# A nanobody against an ArsR-family regulator

The surface covered by this nanobody consisted of two short helical stretches, the loop between them and a neighbouring pair of strands, with charged side chains scattered among greasy ones. It belonged to an ArsR-family transcriptional regulator from Thermovirga, or possibly one domain of it.

Target sequence: MICYNDNKNYERKVEILKAMAHPVRLAILEKLRAGDMCACVIADMFESDRTTVSKHLAILKKAGLVDDIKEGRNIIYHLKMPCILDVMPCIEKVINQERERKCCSSGSE

Starting nanobody: QVQLQESGGGLVQAGGSLRLSCAASGSIYGINAMTWYRQAPGKQREWVATMLKDGRTYYASSVEGRFTLSRDNAKNTVYLQMNSLKPEDTAVYYCNLWVKYDHYWGQGTQVTVSS

Here is the predicted structure of the unmutated complex.
Amino acid sequence: MICYNDNKNYERKVEILKAMAHPVRLAILEKLRAGDMCACVIADMFESDRTTVSKHLAILKKAGLVDDIKEGRNIIYHLKMPCILDVMPCIEKVINQERERKCCSSGSE
Amino acid sequence: QVQLQESGGGLVQAGGSLRLSCAASGSIYGINAMTWYRQAPGKQREWVATMLKDGRTYYASSVEGRFTLSRDNAKNTVYLQMNSLKPEDTAVYYCNLWVKYDHYWGQGTQVTVSS
Repeated sequence: MICYNDNKNYERKVEILKAMAHPVRLAILEKLRAGDMCACVIADMFESDRTTVSKHLAILKKAGLVDDIKEGRNIIYHLKMPCILDVMPCIEKVINQERERKCCSSGSE
Repeated sequence: QVQLQESGGGLVQAGGSLRLSCAASGSIYGINAMTWYRQAPGKQREWVATMLKDGRTYYASSVEGRFTLSRDNAKNTVYLQMNSLKPEDTAVYYCNLWVKYDHYWGQGTQVTVSS
């Protein structure tokens, strides 16, 4: 008997990946991997409109990547699944490989 | 290339004080934030305090009123004055510097508060 529970659920996987697919949202996730952080600090760090950063946080929360907790006047954000960022070193290797192919110099930037 | 150097850690009795320093070396423009985190053994890294480019400061509730950030803009150095230290403040303290989308870490400095 072969019983495969091979539900890849690509639609849901894509929803999560789309929530990550923005420079600000990736930066937010990387910052939260370092530690929980107040929404006010997150908003001010990007020098963006606070409404825009709030929309980014809402996108991440809807995708299940972060949660928030009220603590006094502050809203503290938490990265629920830090392992989601384990793909980033591999992506960085791809980027570095592209730089080396395009540039005949020994530079790493 | 930016390098961060933490200093000022050590052993202190409960109720005592320490002042941590985080100095950024190298040529850097547009520092957005300098942040302190700490990590106690067996625990996740915890946000402690952040100073923004414009000087605004934010503190975790567990340290508010006891810890104070200050800076020397000419030296690109942020200081964390830690007063009324408690054993639960025992941790390795890490400095983090945020510049646009890049961030840099120091190696950490040990703070141990004995009862």

All structures and binding outcomes here were predicted by computation, not measured. Numbering ran sequentially along each chain, without an antibody scheme. Each mutant was built on and compared with the template, the best design up to that point. Mutated residues were always the binder's, and the partners they touched were the target's.

## The three CDR loops

In A33Y/R56V/N96D/Y101M, Ala33 had rested on the target's Met45, Arg56 had formed a salt bridge with Asp44, Tyr101 had lain against Ala27 and Phe46, and Asn96 had lacked a steady partner. Modelled binding moved downward. No reliable pose emerged, so crowding at 33 and the missing positive charge at 56 were only possible causes.

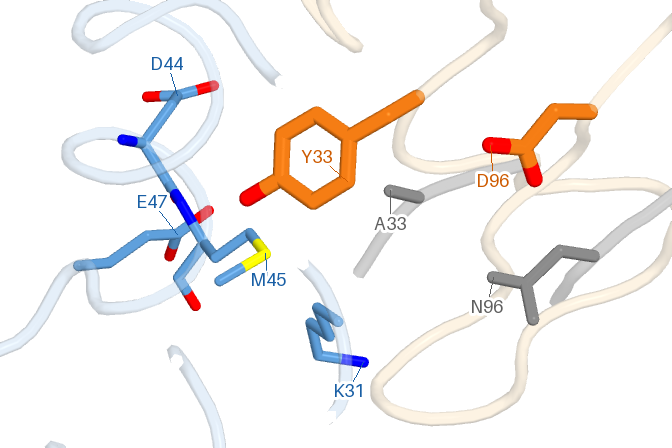
A33Y and N96D near the target's Lys31, Asp44, Met45 and Glu47, with old side chains gray, new ones orange and target residues blue. Dashes in these pictures mark polar contacts in a single prediction; the text counts only contacts that most of the models share.

R56Y/Y58F/W98F/H103Y replaced the same arginine, along with Tyr58, which covered Cys40 and Val41 and hydrogen-bonded to Asp44. Trp98 had contacted Lys31, Met45 and Phe46, while His103 had grazed Glu30. Predicted affinity was severely compromised, and the complex could not be placed confidently. Removing both polar links to Asp44 may have contributed.

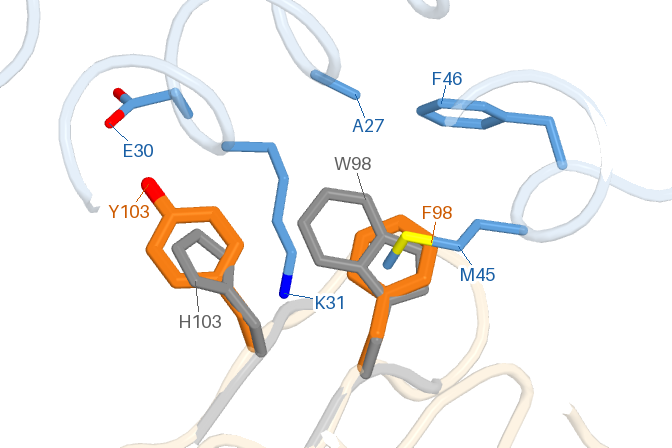
W98F and H103Y, laid onto the earlier pose, with the target's Ala27, Glu30, Lys31, Met45 and Phe46.

Y58I changed only the tyrosine over Cys40, Val41 and Asp44. The computed outcome was a decline in binding, again with an uncertain pose. Isoleucine offered neither a flat ring nor a hydrogen-bonding group, suggesting that greasiness alone was insufficient here.

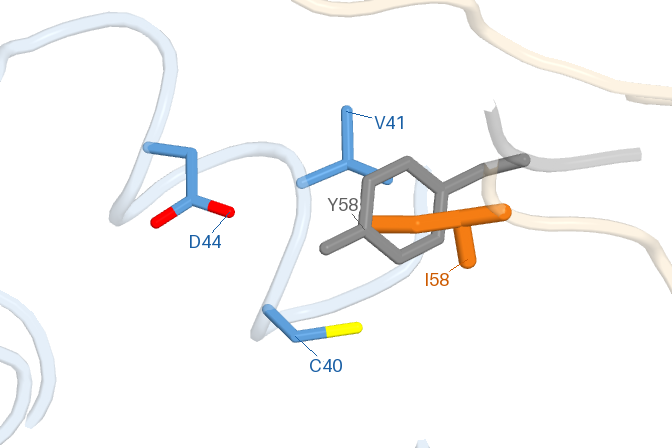
Y58I beside the target's Cys40, Val41 and Asp44.

## CDR1 and the helical face

A33D put a carboxylate where a methyl group had touched Met45. Per the model, binding rose sharply, and this mutant became the template. Asp33 formed a salt bridge with the target's Lys31, while the binder's Ser61 gained hydrogen bonds to Asn74 and the Arg73 backbone. Pairing the lysine's charge probably helped seat the whole nanobody.

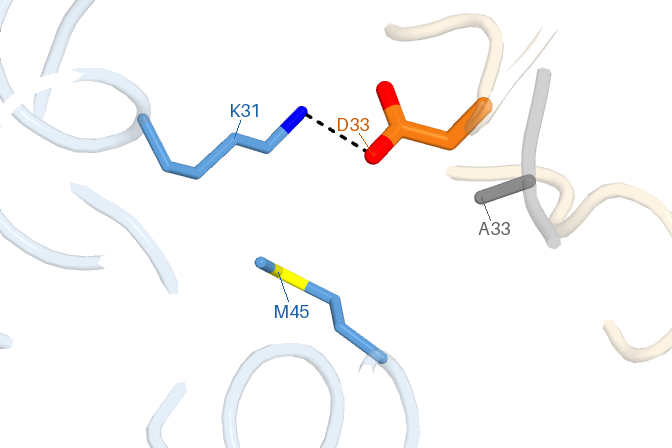
A33D with the target's Lys31 and Met45.

I31V/D33S/Y58H altered that bridging aspartate, the tyrosine on Cys40, Val41 and Asp44, and Ile31, which had no lasting contact. Expected affinity fell steeply. Ser33 only brushed Val41, and His58 lay against Cys40 and Asn74, hydrogen-bonding to the latter. Neither retained its charged partner, which plausibly explained the loss.

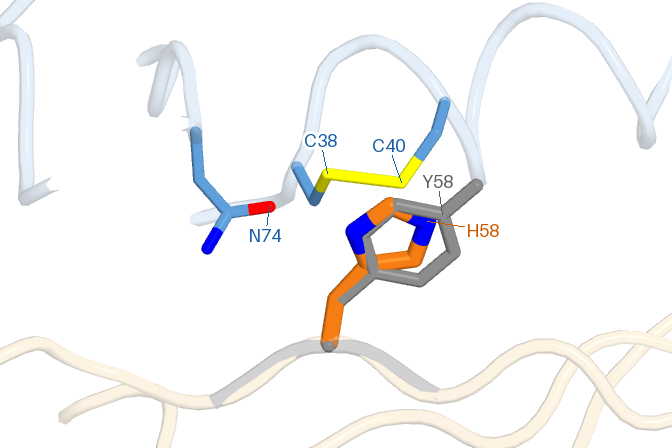
Y58H with the target's Cys38, Cys40 and Asn74, the old binder laid onto the new pose.

## CDR3 and the surrounding contacts

In I31A/W98F/Y101P, only Trp98 had been steadily engaged, with Ala27, Lys31 and Met45. The predicted result was an improvement, and all three mutations were carried forward. Phe98 lay against Glu30, Lys31 and Met45, and Pro101 touched Glu30 and made a backbone hydrogen bond to Arg33. The binder's His103 also bonded to the Lys31 backbone. A smaller ring and a stiffer loop may together have fitted CDR3 to the helix.

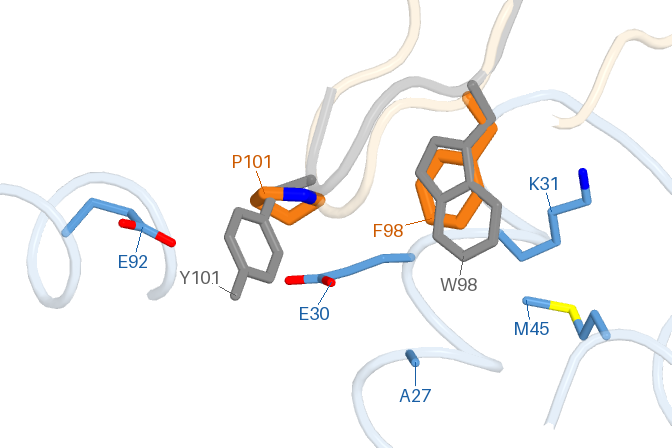
W98F and Y101P among the target's Ala27, Glu30, Lys31, Met45 and Glu92.

L52F/F98R/P101A exchanged Leu52, which sat on Asp44 and Met45, and the newly installed pair beside Glu30. Modelled binding moved far downward. Phe52 additionally reached Val41, but Ala101 scarcely met Glu30, and Arg98 brought a positive charge close to Lys31. Repulsion and a looser CDR3 were both likely costs.

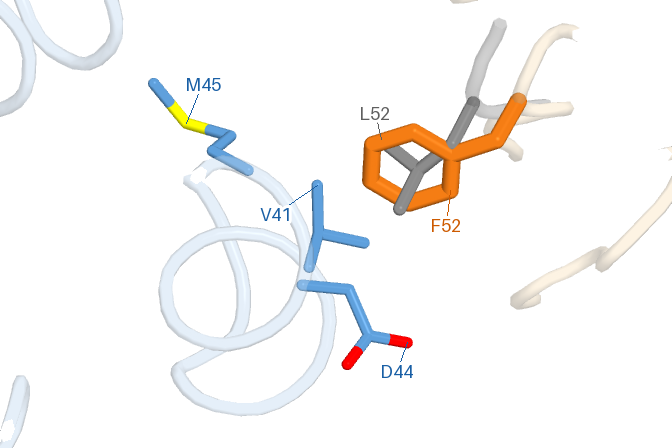
L52F against the target's Val41, Asp44 and Met45.

Y29A/Y58H/V99D/K100L changed two residues without steady partners, Tyr29 and Val99, plus Tyr58 at Cys40, Val41 and Asp44, and Lys100, which skimmed Ala27 and Glu30. Predicted affinity improved, making this the template. His58 this time kept the Asp44 hydrogen bond, and Leu100 settled onto Ala27 and Glu30. That nonpolar packing was an attractive explanation, although the mutations were not separated.

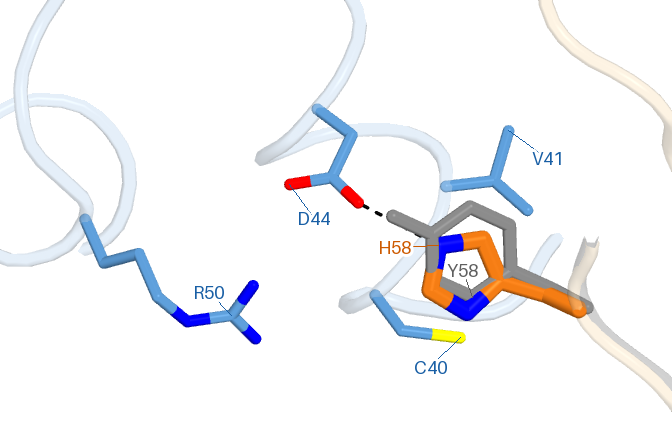
Y58H with the target's Cys40, Val41, Asp44 and Arg50.

R56Y/F98Q/P101G/H103R removed the Asp44 salt bridge, Phe98's contacts with Glu30 and Lys31, and Pro101's with Glu30. It also replaced His103, which lay along Lys31, Arg33 and Ala34 and bonded to the helix backbone. The computed outcome was a large decline. Without a trustworthy pose, the loss could not be traced to any one site.

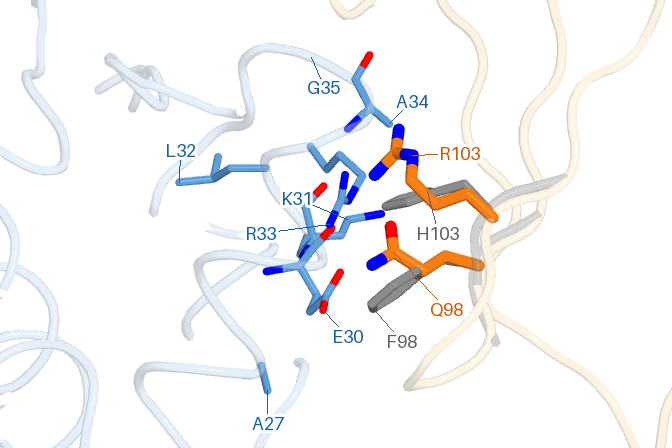
H103R and F98Q, laid onto the earlier pose, beside the target's Ala27 and Glu30 through Gly35.

In D33P/N96A/F98N/P101V, Asp33 had paired with Lys31, Asn96 had grazed Ala34, Phe98 had covered Glu30 and Lys31, and Pro101 had touched Glu30. Per the model, binding dropped a long way. The pose shifted, with Pro33 on Val41, Asp44 and Met45, and Asn98 on Met45. Giving up both charge and ring near Lys31 probably let the binder slide.

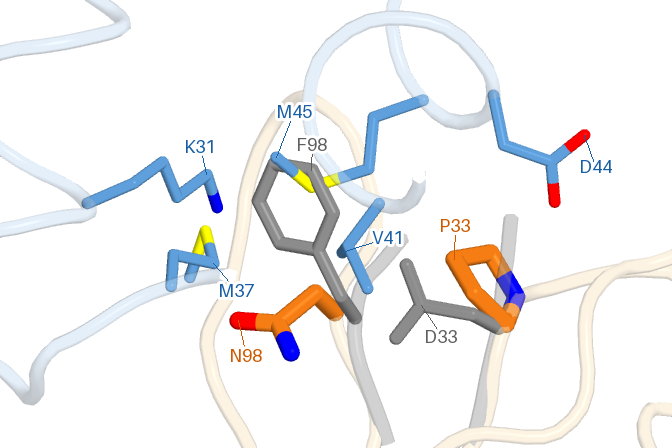
F98N and D33P with the target's Lys31, Met37, Val41, Asp44 and Met45, the old binder laid onto the new pose.

## The CDR2 and CDR3 flanks

H58Y restored tyrosine where histidine had covered Cys40 and Val41 and bonded to Asp44. Predicted affinity was essentially unaltered, and the template kept His58. Tyrosine preserved those interactions, so either polar ring seemed adequate. The earlier gain from Y29A/Y58H/V99D/K100L therefore probably came from its other mutations.

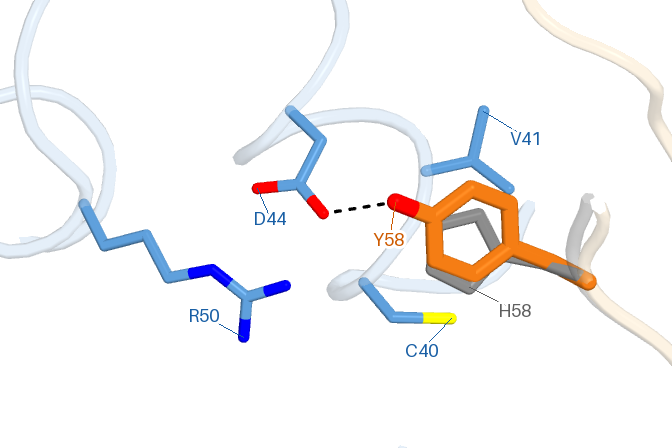
H58Y with the target's Cys40, Val41, Asp44 and Arg50.

L52F/F98L/L100G/P101V replaced Leu52 at Asp44 and three CDR3 residues that together covered Ala27, Glu30 and Lys31. The result was a major decline in expected binding. Phe52 added Val41, but Leu98 and Val101 made only glancing contact, and Gly100 had no steady partner. The unchanged Asp33 also lost its salt bridge, suggesting that it depended on the surrounding fit.

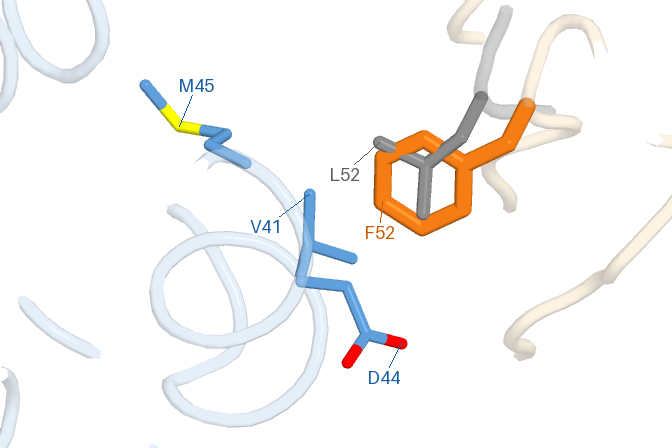
L52F beside the target's Val41, Asp44 and Met45.

L100H swapped only the leucine resting on Ala27 and Glu30. Modelled binding moved downward. Histidine merely brushed Ala27 and Met45. Like the earlier lysine, it was more polar and sat loosely, which suggested that this patch suited an aliphatic side chain.

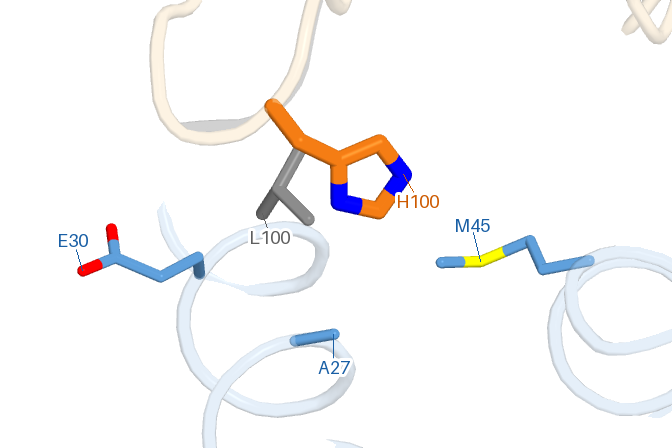
L100H near the target's Ala27, Glu30 and Met45.

D33E/T35F/F98Y/L100Y enlarged four residues: Asp33 at Lys31, Thr35 lightly touching Lys31 and Met37, Phe98 on Glu30 and Lys31, and Leu100 on Ala27 and Glu30. Predicted affinity was heavily compromised. Yet Glu33 kept the salt bridge, Phe35 met Met37, Val41 and Met45, and Tyr98 and Tyr100 hydrogen-bonded to Glu30 and Glu92, respectively. The binder's Arg56 and His103 lost bonds to the target's backbone, so the added bulk may have disturbed the seating.

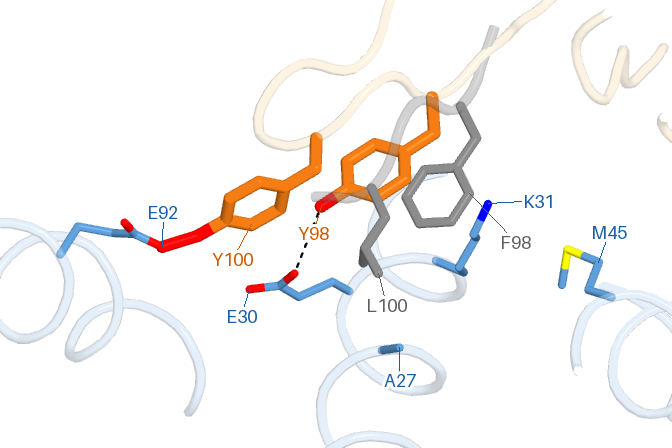
F98Y and L100Y with the target's Ala27, Glu30, Lys31, Met45 and Glu92.

T35G/L52F/F98V/L100V altered Thr35 near Lys31 and Met37, Leu52 on Asp44, and the Phe98 and Leu100 cover over Ala27, Glu30 and Lys31. The computed outcome was a steep decline, with no dependable pose. The valines may have been too short. Since L52F had always accompanied a change at 98, its own effect remained unknown.

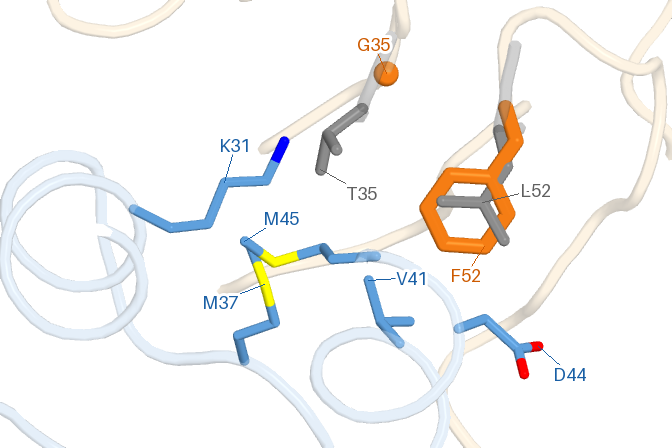
L52F and T35G among the target's Lys31, Met37, Val41, Asp44 and Met45.

## Around the target's Lys31 and Asp44

A29E/D33G/D54N/F98W changed Ala29 and Asp54, neither steadily engaged, together with Asp33 at Lys31 and Phe98 at Glu30 and Lys31. Per the model, binding fell greatly. Gly33 had no partner, Trp98 traded Glu30 for Met45, and the binder's Pro101 left Glu30. Reversing two earlier changes around the lysine probably mattered more than the outlying mutations.

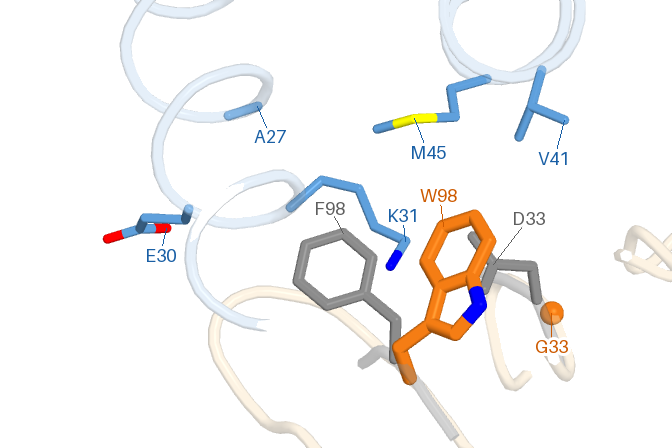
F98W and D33G with the target's Ala27, Glu30, Lys31, Val41 and Met45.

In R56Y/H58Y/F98I, Arg56 had held Asp44 by both side chain and backbone, His58 had contacted Cys40, Val41 and Asp44, and Phe98 had spanned Glu30 and Lys31. Expected affinity was much reduced. Tyr56 found no steady partner, and Ile98 retained only Lys31. As H58Y alone had been neutral, these two were the likelier causes.

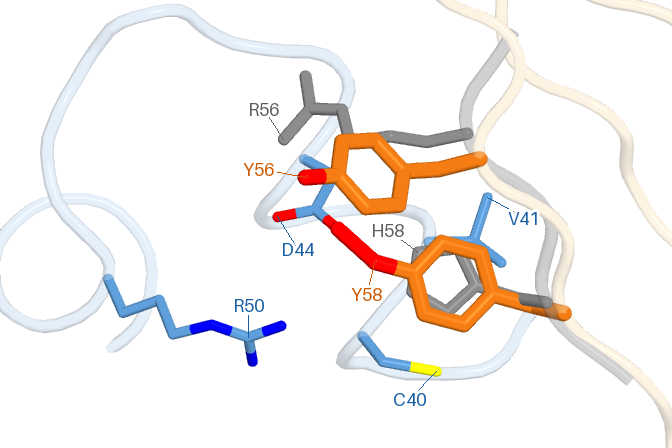
H58Y and R56Y with the target's Cys40, Val41, Asp44 and Arg50.

F98M replaced just the ring over Glu30 and Lys31 with a flexible nonpolar chain. The outcome was a large predicted loss of binding. Met98 touched only Lys31, while the binder's Pro101 lost Glu30 and His103 lost its bond to the Lys31 backbone. The rigid ring apparently helped position the rest of CDR3.

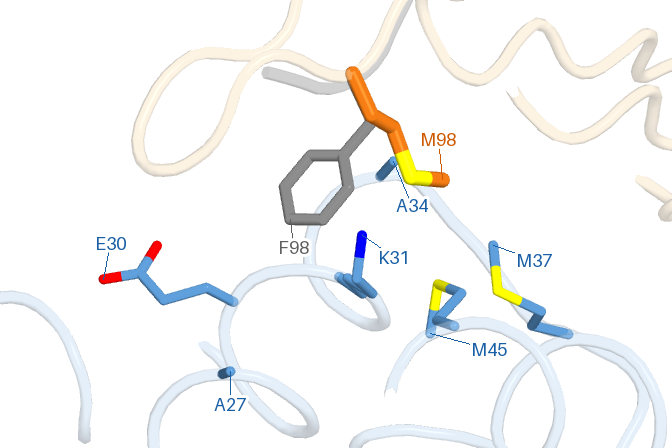
F98M with the target's Ala27, Glu30, Lys31, Ala34, Met37 and Met45.

N32D/D33S/R56K changed the unengaged Asn32 and both salt-bridging residues, Asp33 at Lys31 and Arg56 at Asp44. Modelled binding moved neither up nor down appreciably, and the template stayed. Asp32 grazed Met45, Lys56 still lay against Asp44, and Ser33 hydrogen-bonded to Lys31, unlike in the earlier serine mutant. That bond, perhaps helped by the relocated negative charge, may have substituted for one bridge. The contacts did not explain why losing the other cost so little.

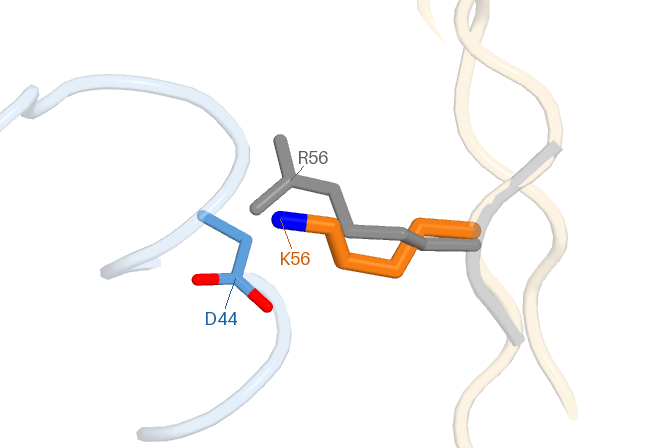
R56K beside the target's Asp44.

## The interface as a whole

The best design overall was the template reached with Y29A/Y58H/V99D/K100L, which also carried A33D and I31A/W98F/Y101P. Its modelled interface was confident, and its predicted binding was far better than the starting nanobody's.

Final sequence: QVQLQESGGGLVQAGGSLRLSCAASGSIAGANDMTWYRQAPGKQREWVATMLKDGRTHYASSVEGRFTLSRDNAKNTVYLQMNSLKPEDTAVYYCNLFDLPDHYWGQGTQVTVSS

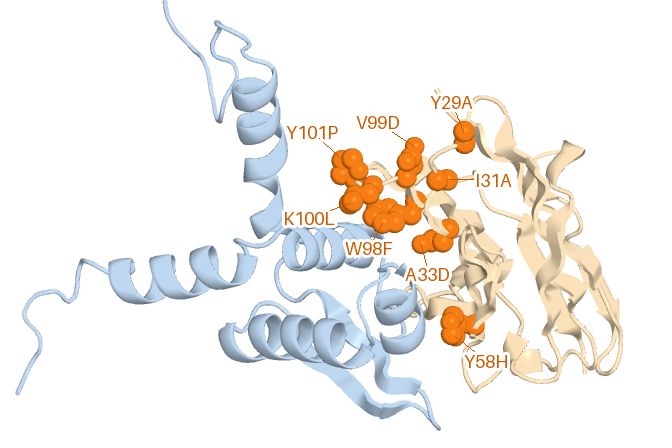
The whole final complex, with the target pale blue, the binder pale orange and side chains differing from the start as orange spheres.

Against the target's helix from Ala27 to Ala34, the predictions favored a short polar partner for Lys31 at binder position 33, with aspartate best supported. They also favored phenylalanine at 98 and leucine at 100, accompanied by Pro101 and His103, whose individual contributions were not isolated.

Against Cys40, Val41 and Asp44, they favored a hydrogen-bonding ring at 58, either histidine or tyrosine, and were consistent with keeping arginine or lysine at 56 and leucine at 52. The binder's framework completed the interface, with Trp47 on Met37, Cys38, Val41 and Ile76, Tyr37 along Ala34 to Asp36, and Ser61 hydrogen-bonding around Asn74.

The predictions argued against nonaromatic residues at 98, isoleucine at 58 and histidine at 100. Less directly, they disfavored leaving Lys31 without a polar partner, placing positive charge beside it, removing the basic residue at 56, or enlarging several interface side chains at once.